# Redesigning an antibody against Mediator subunit 11

The target is Mediator of RNA polymerase II transcription subunit 11.

Target sequence: MATYSLANERLRALEDIEREIGAILQNAGTVILELSKEKSNERLLDRQAAAFTASVQHVEAELSAQIRYLTQPPCAIMDSHSRKK

Starting antibody Fv, numbered sequentially along each chain: VH: QVQLQQPGTELVNPGASLKMSCKTSGYSFTAYFMHWVKQTPGQGLEWIGAILPLTGLISYSQKFKGKATLTTDTSSSTAYMQLSSLTSEDSAVYYCARGEKGALAYWGQGTSVTVSS VL: QIVLTQSPSSLAVSVGEKVTLSCKSSQSLVLILSQKNALAWYQQKSGRSPKLLLHWASTRASGVPDRFTGSGSGTDFTLTISSVKAEDLAVYYCQQQLGYSLTFGGGTKLEIK

Co-folded model of the target and the binder:
Amino acid sequence: MATYSLANERLRALEDIEREIGAILQNAGTVILELSKEKSNERLLDRQAAAFTASVQHVEAELSAQIRYLTQPPCAIMDSHSRKK
Amino acid sequence: QVQLQQPGTELVNPGASLKMSCKTSGYSFTAYFMHWVKQTPGQGLEWIGAILPLTGLISYSQKFKGKATLTTDTSSSTAYMQLSSLTSEDSAVYYCARGEKGALAYWGQGTSVTVSS
Amino acid sequence: QIVLTQSPSSLAVSVGEKVTLSCKSSQSLVLILSQKNALAWYQQKSGRSPKLLLHWASTRASGVPDRFTGSGSGTDFTLTISSVKAEDLAVYYCQQQLGYSLTFGGGTKLEIK
């Protein structure tokens, strides 16, 4: 029971990372479309670039936490029962 | 430029719920975590949780799961925190703060909550 | 959960003295790509909101005087005030954000004699 609860928390964290990566890609697409215009809105581009950078930093932080969790001995969040037994 | 506006004072009865606001301006609301921090005299700063409006991601401190509920309204660029089942232990100052670069660079002035007995 | 332990809990110094405040983390705060440390320092004066002093362990926020410096890496971090001024009377907090969650240290109260 506790092992499955930790695995669900880890899966939720990975899903959150995936969702934010998707948003990063959508933001990148929006930036490319704005740059293709003859007159680009500089203020909009600056805000989009800042948002892109913030999201990348969020993902780095959470991935760092997840990787460090996985390297703790013994680390097998989703299969800890089968790995230990 | 970046501004976080909170109501100054809230007086509430024990057992009630309180939903407090953090109105923002001057930045891209959806791209940054909004954090909530509790401070009681003598207890220092306690992180309650954070919400990322862009994805709806919410992270709570274990202590505040079931006590605090974080929401946002992107159309008004406003973050909300609801505290349930209030007791005297919930009397504190509650800050909203915007995350950036692993830190909280911009803070509201805080909402002072008093739970009268 | 990551625990941050600050020491000392309080201290009193004279104007012009050098002050060193400690923050120790139960886990490394190093970020895997940037190799920066996910640690920040705050100053809070009585009756006011906390003010960010440093992020990424040692990078000063805008408008923060040069007498505030941060050092350390991994689990051991230090805030140094090279020559304390009377206006530095405050509580100082460290904070980590390795991941989507965040914790604060217990704070160090700095008093001026």
């Amino acid at each position: 029971m506790a092992t499955y609860s930790l695995a669900n928390e880890r899966l939720r964290a990975l899903e959150d990372i995936e969702r934010e990566i998707g948003a990063i890609l959508q933001n990148a697409g929006t930036v490319i479309l704005e740059l293709s215009k003859e007159k680009s809105n500089e203020r909009l581009l600056d805000r989009q670039a800042a948002a892109f950078t913030a999201s990348v930093q969020h993902v780095e932080a959470e991935l760092s936490a997840q990787i460090r969790y996985l390297t703790q001995p013994p680390c097998a969040i989703m299969d800890s029962h089968s790995r230990k037994k | 430029q970046v501004q976080l506006q909170q109501p100054g004072t809230e007086l509430v009865n024990p057992g009630a719920s309180l939903k407090m606001s953090c109105k923002t301006s001057g930045y891209s609301f959806t791209a940054y975590f909004m954090h909530w921090v509790k401070q009681t005299p003598g207890q220092g700063l306690e992180w309650i949780g954070a919400i990322l409006p862009l994805t709806g991601l919410i992270s709570y401190s274990q202590k505040f799961k079931g006590k605090a509920t974080l929401t946002t309204d992107t159309s008004s660029s406003t973050a909300y925190m609801q505290l349930s089942s209030l007791t005297s232990e919930d009397s504190a100052v509650y800050y909203c703060a915007r995350g950036e670069k692993g830190a909280l660079a911009y803070w509201g002035q805080g909402t002072s909550v008093t739970v009268s007995s | 959960q990551i625990v941050l332990t600050q020491s000392p809990s309080s201290l009193a110094v004279s104007v012009g003295e050098k002050v060193t405040l400690s923050c120790k983390s139960s886990q490394s705060l190093v970020l895997i790509l940037s190799q920066k440390n996910a640690l920040a320092w705050y100053q809070q004066k009585s009756g006011r909101s906390p003010k960010l002093l440093l992020h990424w362990a040692s990078t000063r926020a805008s408008g923060v005087p040069d007498r505030f410096t941060g050092s350390g890496s991994g689990t051991d971090f230090t805030l140094t005030i090279s020559s304390v001024k009377a206006e530095d009377l405050a509580v100082y907090y460290c904070q980590q954000q390795l991941g989507y969650s965040l914790t604060f240290g217990g704070g160090t109260k700095l008093e001026i004699k």

None of these antibodies has been made or assayed; their structures and binding effects are all predictions.

## Light-chain Ser28 to Trp and Ile32 to Pro

What do tryptophan and proline do together in CDR-L1? The pair is predicted to be strongly deleterious. Originally, Ser28 and Ile32 make backbone hydrogen bonds to target Arg68 and Ser64, respectively; afterward, the antibody cannot be placed reliably. Proline may distort the loop, but neither replacement can be blamed alone. The starting design stays.

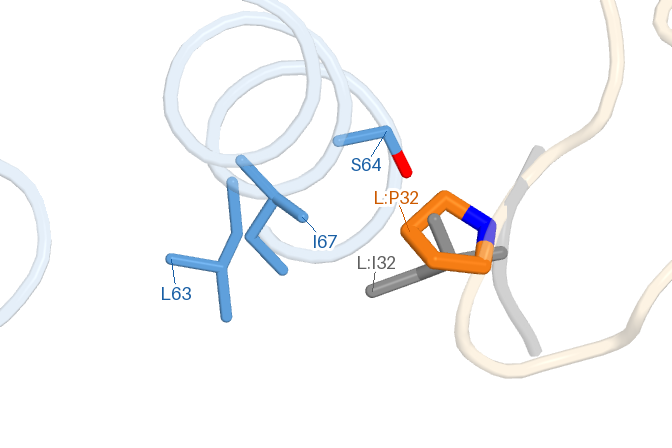
Light-chain Ile32 to Pro, with the old side chain gray, the new one orange, and target Leu63, Ser64 and Ile67 blue. Only one of the repeated predictions is pictured each time, with dashes for its possible hydrogen bonds; only those that persist from model to model count as bonds in the text.

## Heavy-chain Ala31 to Leu

How does leucine fare at this CDR-H1 position? It is predicted to be highly deleterious and is dropped. Alanine rests against target Ala51, while leucine yields no trustworthy complex. Facing alanines allow a close approach, so there may be no room for a larger side chain.

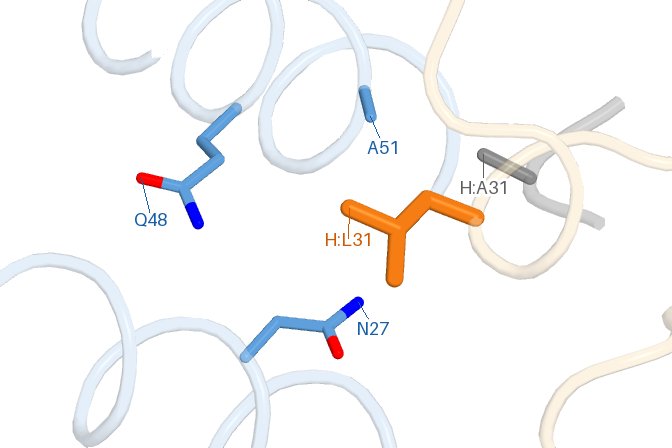
Heavy-chain Ala31 to Leu, with target Asn27, Gln48 and Ala51.

## Light-chain Tyr100 to Phe

What happens when this CDR-L3 ring loses its hydroxyl? The replacement is predicted to be deleterious, so tyrosine stays. Tyr100 hydrogen-bonds to target Glu20 and lies against His58 and Glu62. With phenylalanine the binding arrangement is uncertain, which suggests that the hydroxyl helps anchor the ring beside the acidic Glu20.

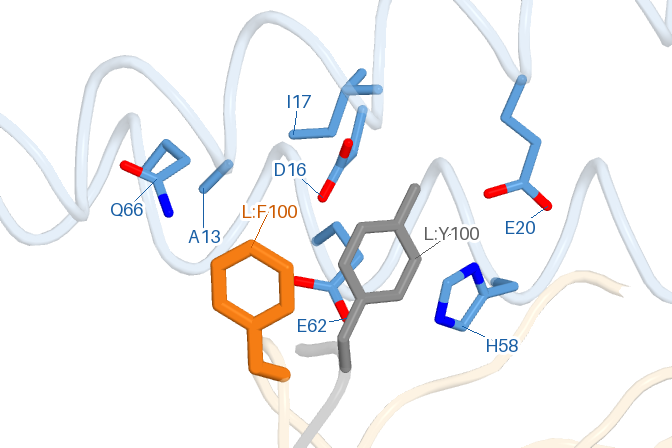
Light-chain Tyr100 to Phe, with target residues including Glu20, His58 and Glu62.

## Heavy-chain Ser28 to Gly

Does trimming this serine to glycine matter? The change is predicted to be neutral and is not kept. Serine grazes target Ala51 and glycine grazes Arg47, so neither appears to contribute much.

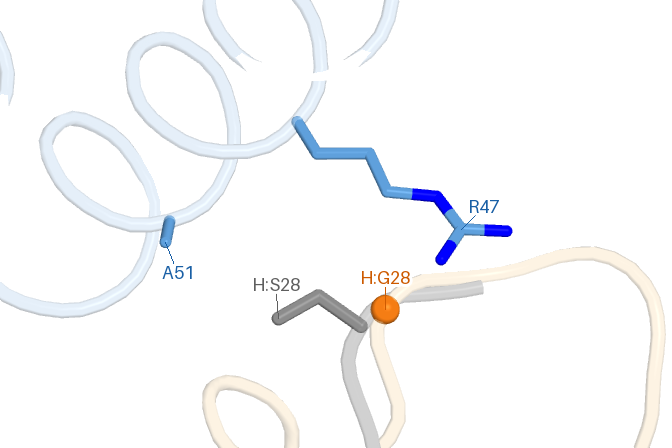
Heavy-chain Ser28 to Gly, with target Arg47 and Ala51.

## Light-chain Leu31 to Met

Can methionine stand in for this CDR-L1 leucine? The swap is predicted to be severely deleterious, and leucine remains. Leu31 sits against target Glu60 and Ala61, whereas the methionine variant has no dependable placement. Both residues are hydrophobic, so leucine's branched, less flexible shape may be what suits this stretch of helix.

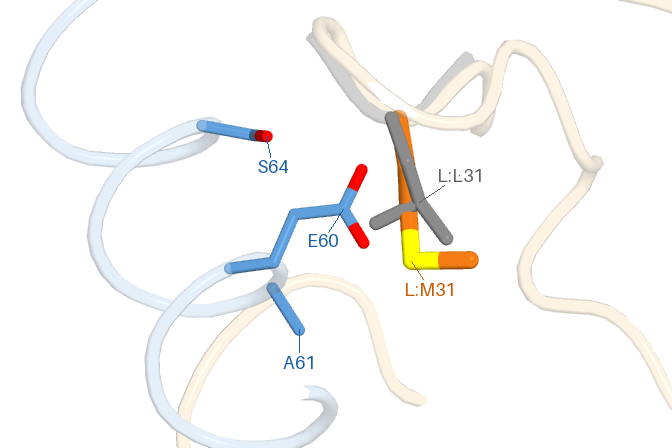
Light-chain Leu31 to Met, with target Glu60, Ala61 and Ser64.

## Heavy-chain Leu52 to Phe

What does an aromatic ring do here in CDR-H2? Phenylalanine is predicted to be beneficial, giving a new best design so far. Leucine contacts target Glu20, but the ring settles on Ala51 and Ala54, whose small methyl groups plausibly offer a better nonpolar surface.

Its heavy-chain neighbors adjust. Ala31 gains target Ala50, while Tyr32, Leu54 and Thr55 lose target Ala54, Ala23 and Arg19, respectively.

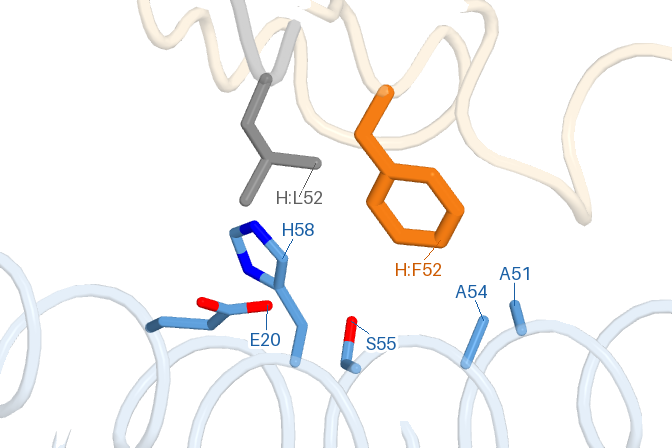
Heavy-chain Leu52 to Phe, with target residues including Glu20, Ala51 and Ala54.

## Light-chain Ser28 to Asn

How does asparagine compare with serine here? It is predicted to be neutral, so serine stays. Both small polar residues lean on target Arg68 and form a backbone hydrogen bond with it, an interaction that need not depend on a particular side chain.

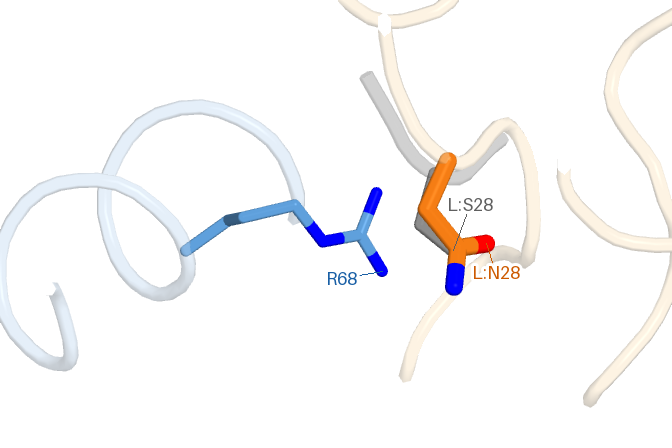
Light-chain Ser28 to Asn, with target Arg68.

## Heavy-chain Lys101 to Tyr

What follows from exchanging this CDR-H3 lysine for tyrosine? The replacement is predicted to be strongly deleterious and is discarded. Lysine only brushes target Gln57, yet with tyrosine no reliable complex emerges. That faint contact does not explain so large an effect, though a rigid ring might crowd the loop.

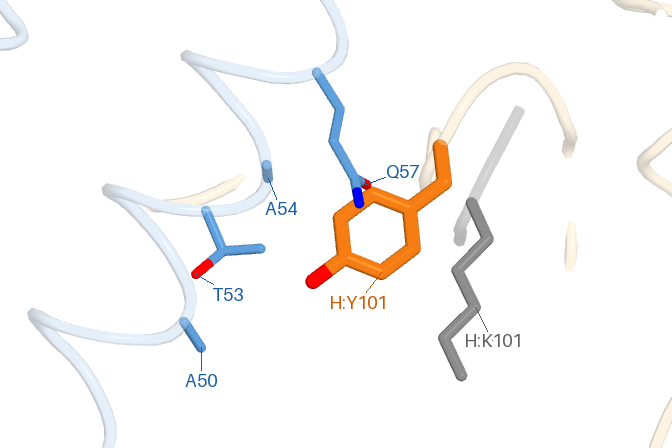
Heavy-chain Lys101 to Tyr, with target Ala50, Thr53, Ala54 and Gln57.

## Heavy-chain Leu57 to Met

Can methionine stand in for this CDR-H2 leucine? The swap is predicted to be beneficial and joins Phe52 in the best design so far. Leucine touches target Glu20; methionine keeps that contact and adds His58. Its longer, unbranched side chain probably helps it span the two helical segments.

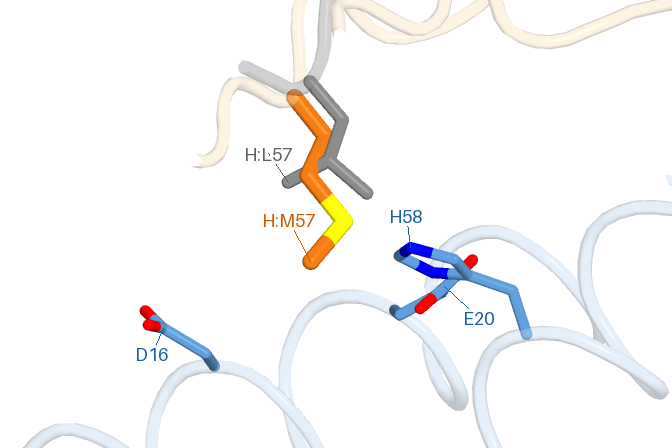
Heavy-chain Leu57 to Met, with target Asp16, Glu20 and His58.

## Heavy-chain Phe52 to Asn

What if position 52 becomes small and polar? Asparagine is predicted to be highly deleterious, so phenylalanine is retained. The ring covers target Ala51 and Ala54, and with asparagine the antibody's position becomes uncertain. The order of phenylalanine, then leucine, then asparagine suggests a preference for a large hydrophobic surface.

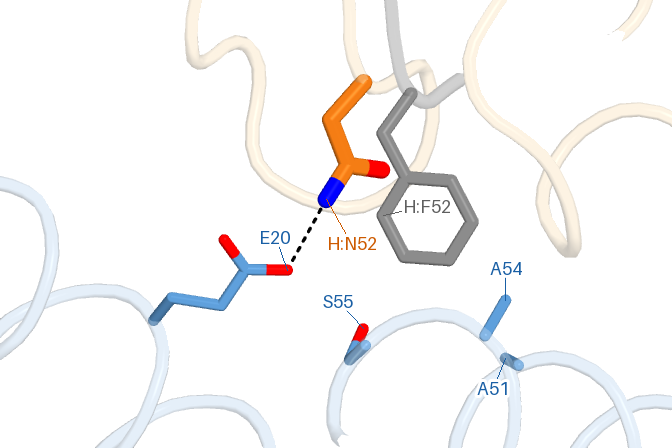
Heavy-chain Phe52 to Asn, with target Glu20, Ala51, Ala54 and Ser55.

## Heavy-chain Leu54 to Phe and Gly102 to Leu

How do phenylalanine in CDR-H2 and leucine in CDR-H3 fare together? The pair is predicted to be beneficial, and both enter the best design so far. Leu54 only skims target Asn27, Gln48 and Ala51, whereas Phe54 presses against them. Gly102 has no consistent partner, but Leu102 reaches target Gln57 and Ala61.

Heavy-chain Met57 meanwhile loses target Glu20. Both larger side chains seem to fill spare space, though their contributions cannot be separated.

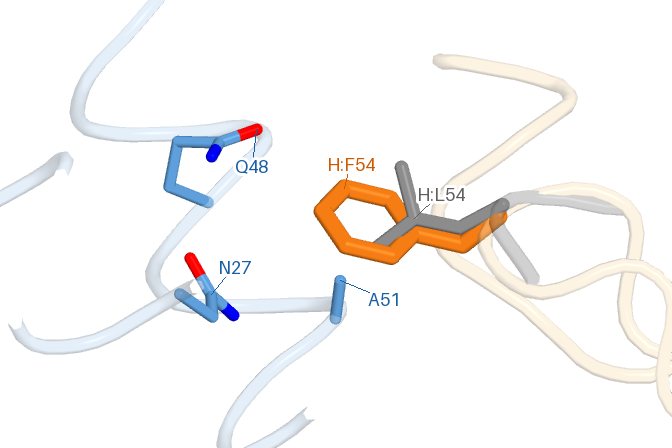
Heavy-chain Leu54 to Phe, with target Asn27, Gln48 and Ala51.

## Heavy-chain Phe33 to Tyr

What happens when this CDR-H1 ring gains a hydroxyl? Tyrosine is predicted to be neutral and is not adopted. It preserves the contacts with target Ala54 and His58 and adds a hydrogen bond to Glu20, while light-chain Gln97 gains one to target His58.

However, heavy-chain Met57 trades target His58 for Asp16, and heavy-chain Leu102 trades target Ala61 for His58. Gains and losses may cancel, especially as polar groups must shed water to bond.

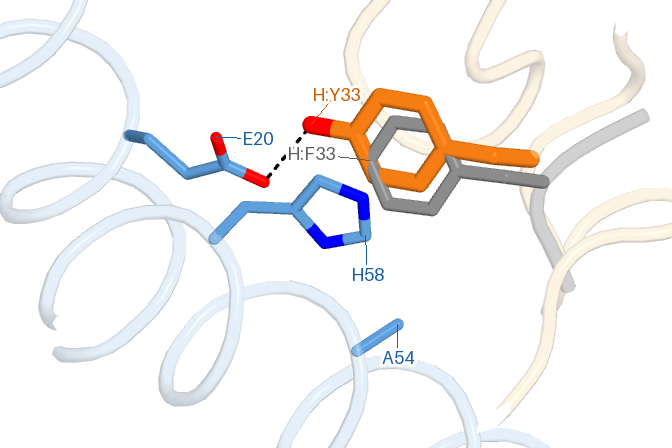
Heavy-chain Phe33 to Tyr, with target Glu20, Ala54 and His58.

## Heavy-chain Gly99 to Asn and light-chain Ile32 to Leu

What comes of this replacement in each chain? Together they are predicted to be neutral, and neither is kept. Heavy-chain Asn99 grazes target His58, where glycine has no lasting contact. Light-chain Leu32 keeps isoleucine's contact and backbone hydrogen bond with target Ser64 and adds Ile67.

Elsewhere in the heavy chain, Thr55 gains a hydrogen bond to target Glu20, Met57 moves from target His58 to Asp16, and Phe33 and Leu102 lose target Ala54 and Ala61, respectively. The contacts seem to be redistributed without net gain.

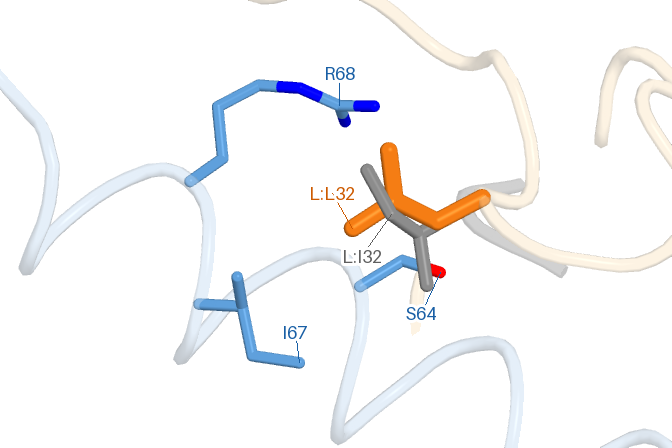
Light-chain Ile32 to Leu, with target Ser64, Ile67 and Arg68.

## Heavy-chain Phe33 to Tyr and Lys101 to Ser

Does Tyr33 behave differently alongside Ser101? The combination is predicted to be neutral, leaving the best design so far unchanged. Tyr33 again bonds to target Glu20 with the same surrounding shifts, and light-chain Gly99 now loses its backbone hydrogen bond to target Ala61. Serine, like lysine, hardly meets target Gln57, so tyrosine's earlier effect at 101 more likely reflects bulk than lost charge.

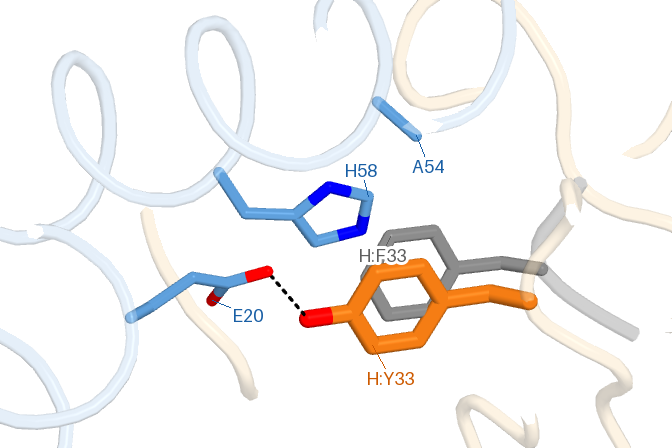
Heavy-chain Phe33 to Tyr, shown with target Glu20, Ala54 and His58.

## Heavy-chain Thr30 to Ser

Does this threonine's methyl group matter? Removing it is predicted to be neutral, and threonine stays. Either residue makes only glancing contact with target Arg47, apparently leaving the methyl little to do.

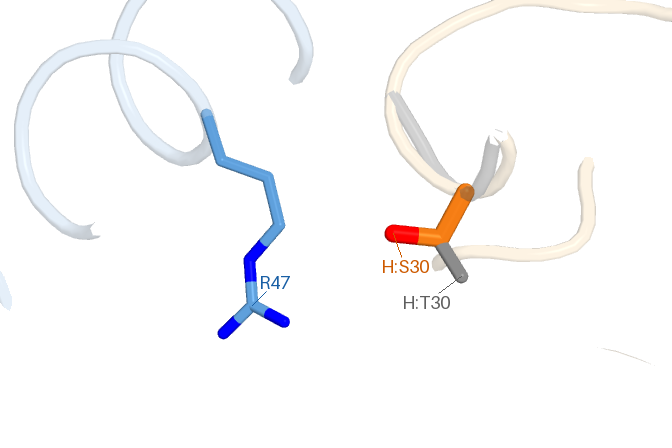
Heavy-chain Thr30 to Ser, with target Arg47.

## Light-chain Leu33 to Tyr

What does an aromatic ring do here in CDR-L1? Tyrosine is predicted to be neutral and is not carried forward. Like leucine, it lies against target Glu60 and makes a backbone hydrogen bond to it. The larger side chain finds no new partner.

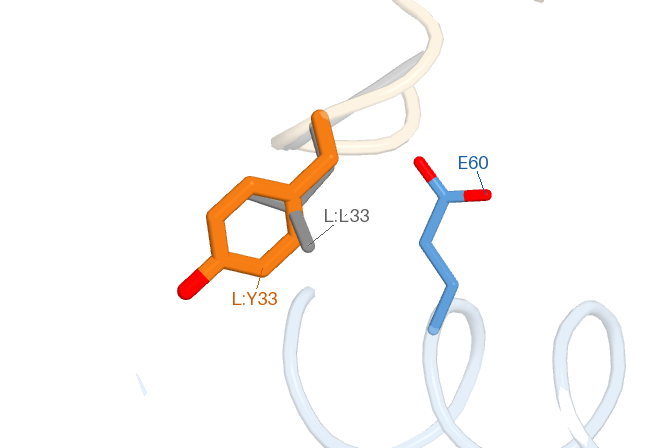
Light-chain Leu33 to Tyr, with target Glu60.

## The final design and what the target wants

The overall best design carries four heavy-chain replacements: Leu52 to Phe, Leu54 to Phe, Leu57 to Met and Gly102 to Leu. Together they are predicted to be strongly beneficial relative to the start, and the interface is modeled with confidence.

Final sequence: VH: QVQLQQPGTELVNPGASLKMSCKTSGYSFTAYFMHWVKQTPGQGLEWIGAIFPFTGMISYSQKFKGKATLTTDTSSSTAYMQLSSLTSEDSAVYYCARGEKLALAYWGQGTSVTVSS VL: QIVLTQSPSSLAVSVGEKVTLSCKSSQSLVLILSQKNALAWYQQKSGRSPKLLLHWASTRASGVPDRFTGSGSGTDFTLTISSVKAEDLAVYYCQQQLGYSLTFGGGTKLEIK

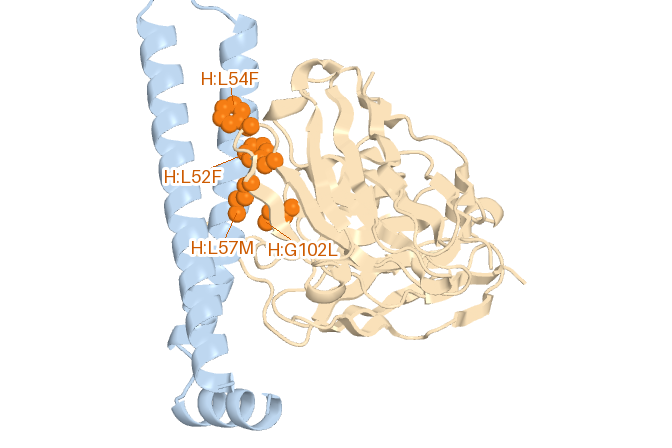
The whole final complex, with the target pale blue, the antibody pale orange and the side chains that differ from the start as orange spheres.

In the heavy chain, the predictions favor hydrophobic side chains fitted to the target's helices. Phe52 covers target Ala51 and Ala54, while flexible Met57 and an aromatic residue at 33 meet target His58. Phe54 and Leu102, supported only as a pair, extend the coverage to target Asn27, Gln48, Gln57 and Ala61.

In the light chain, they favor keeping branched Leu31 against target Glu60 and Ala61, and Tyr100 with its hydrogen bond to target Glu20. CDR-L1 also supplies backbone hydrogen bonds to target Glu60, Ser64 and Arg68, and tolerates the replacements that preserve them.

The predictions argue against leucine at heavy-chain 31, tyrosine at heavy-chain 101, a small polar residue at heavy-chain 52, methionine at light-chain 31, phenylalanine at light-chain 100, and light-chain Trp28 combined with Pro32. Extra hydrogen bonds bring no clear gain here; the predicted improvements come from nonpolar side chains placed where the target appears to have room for them.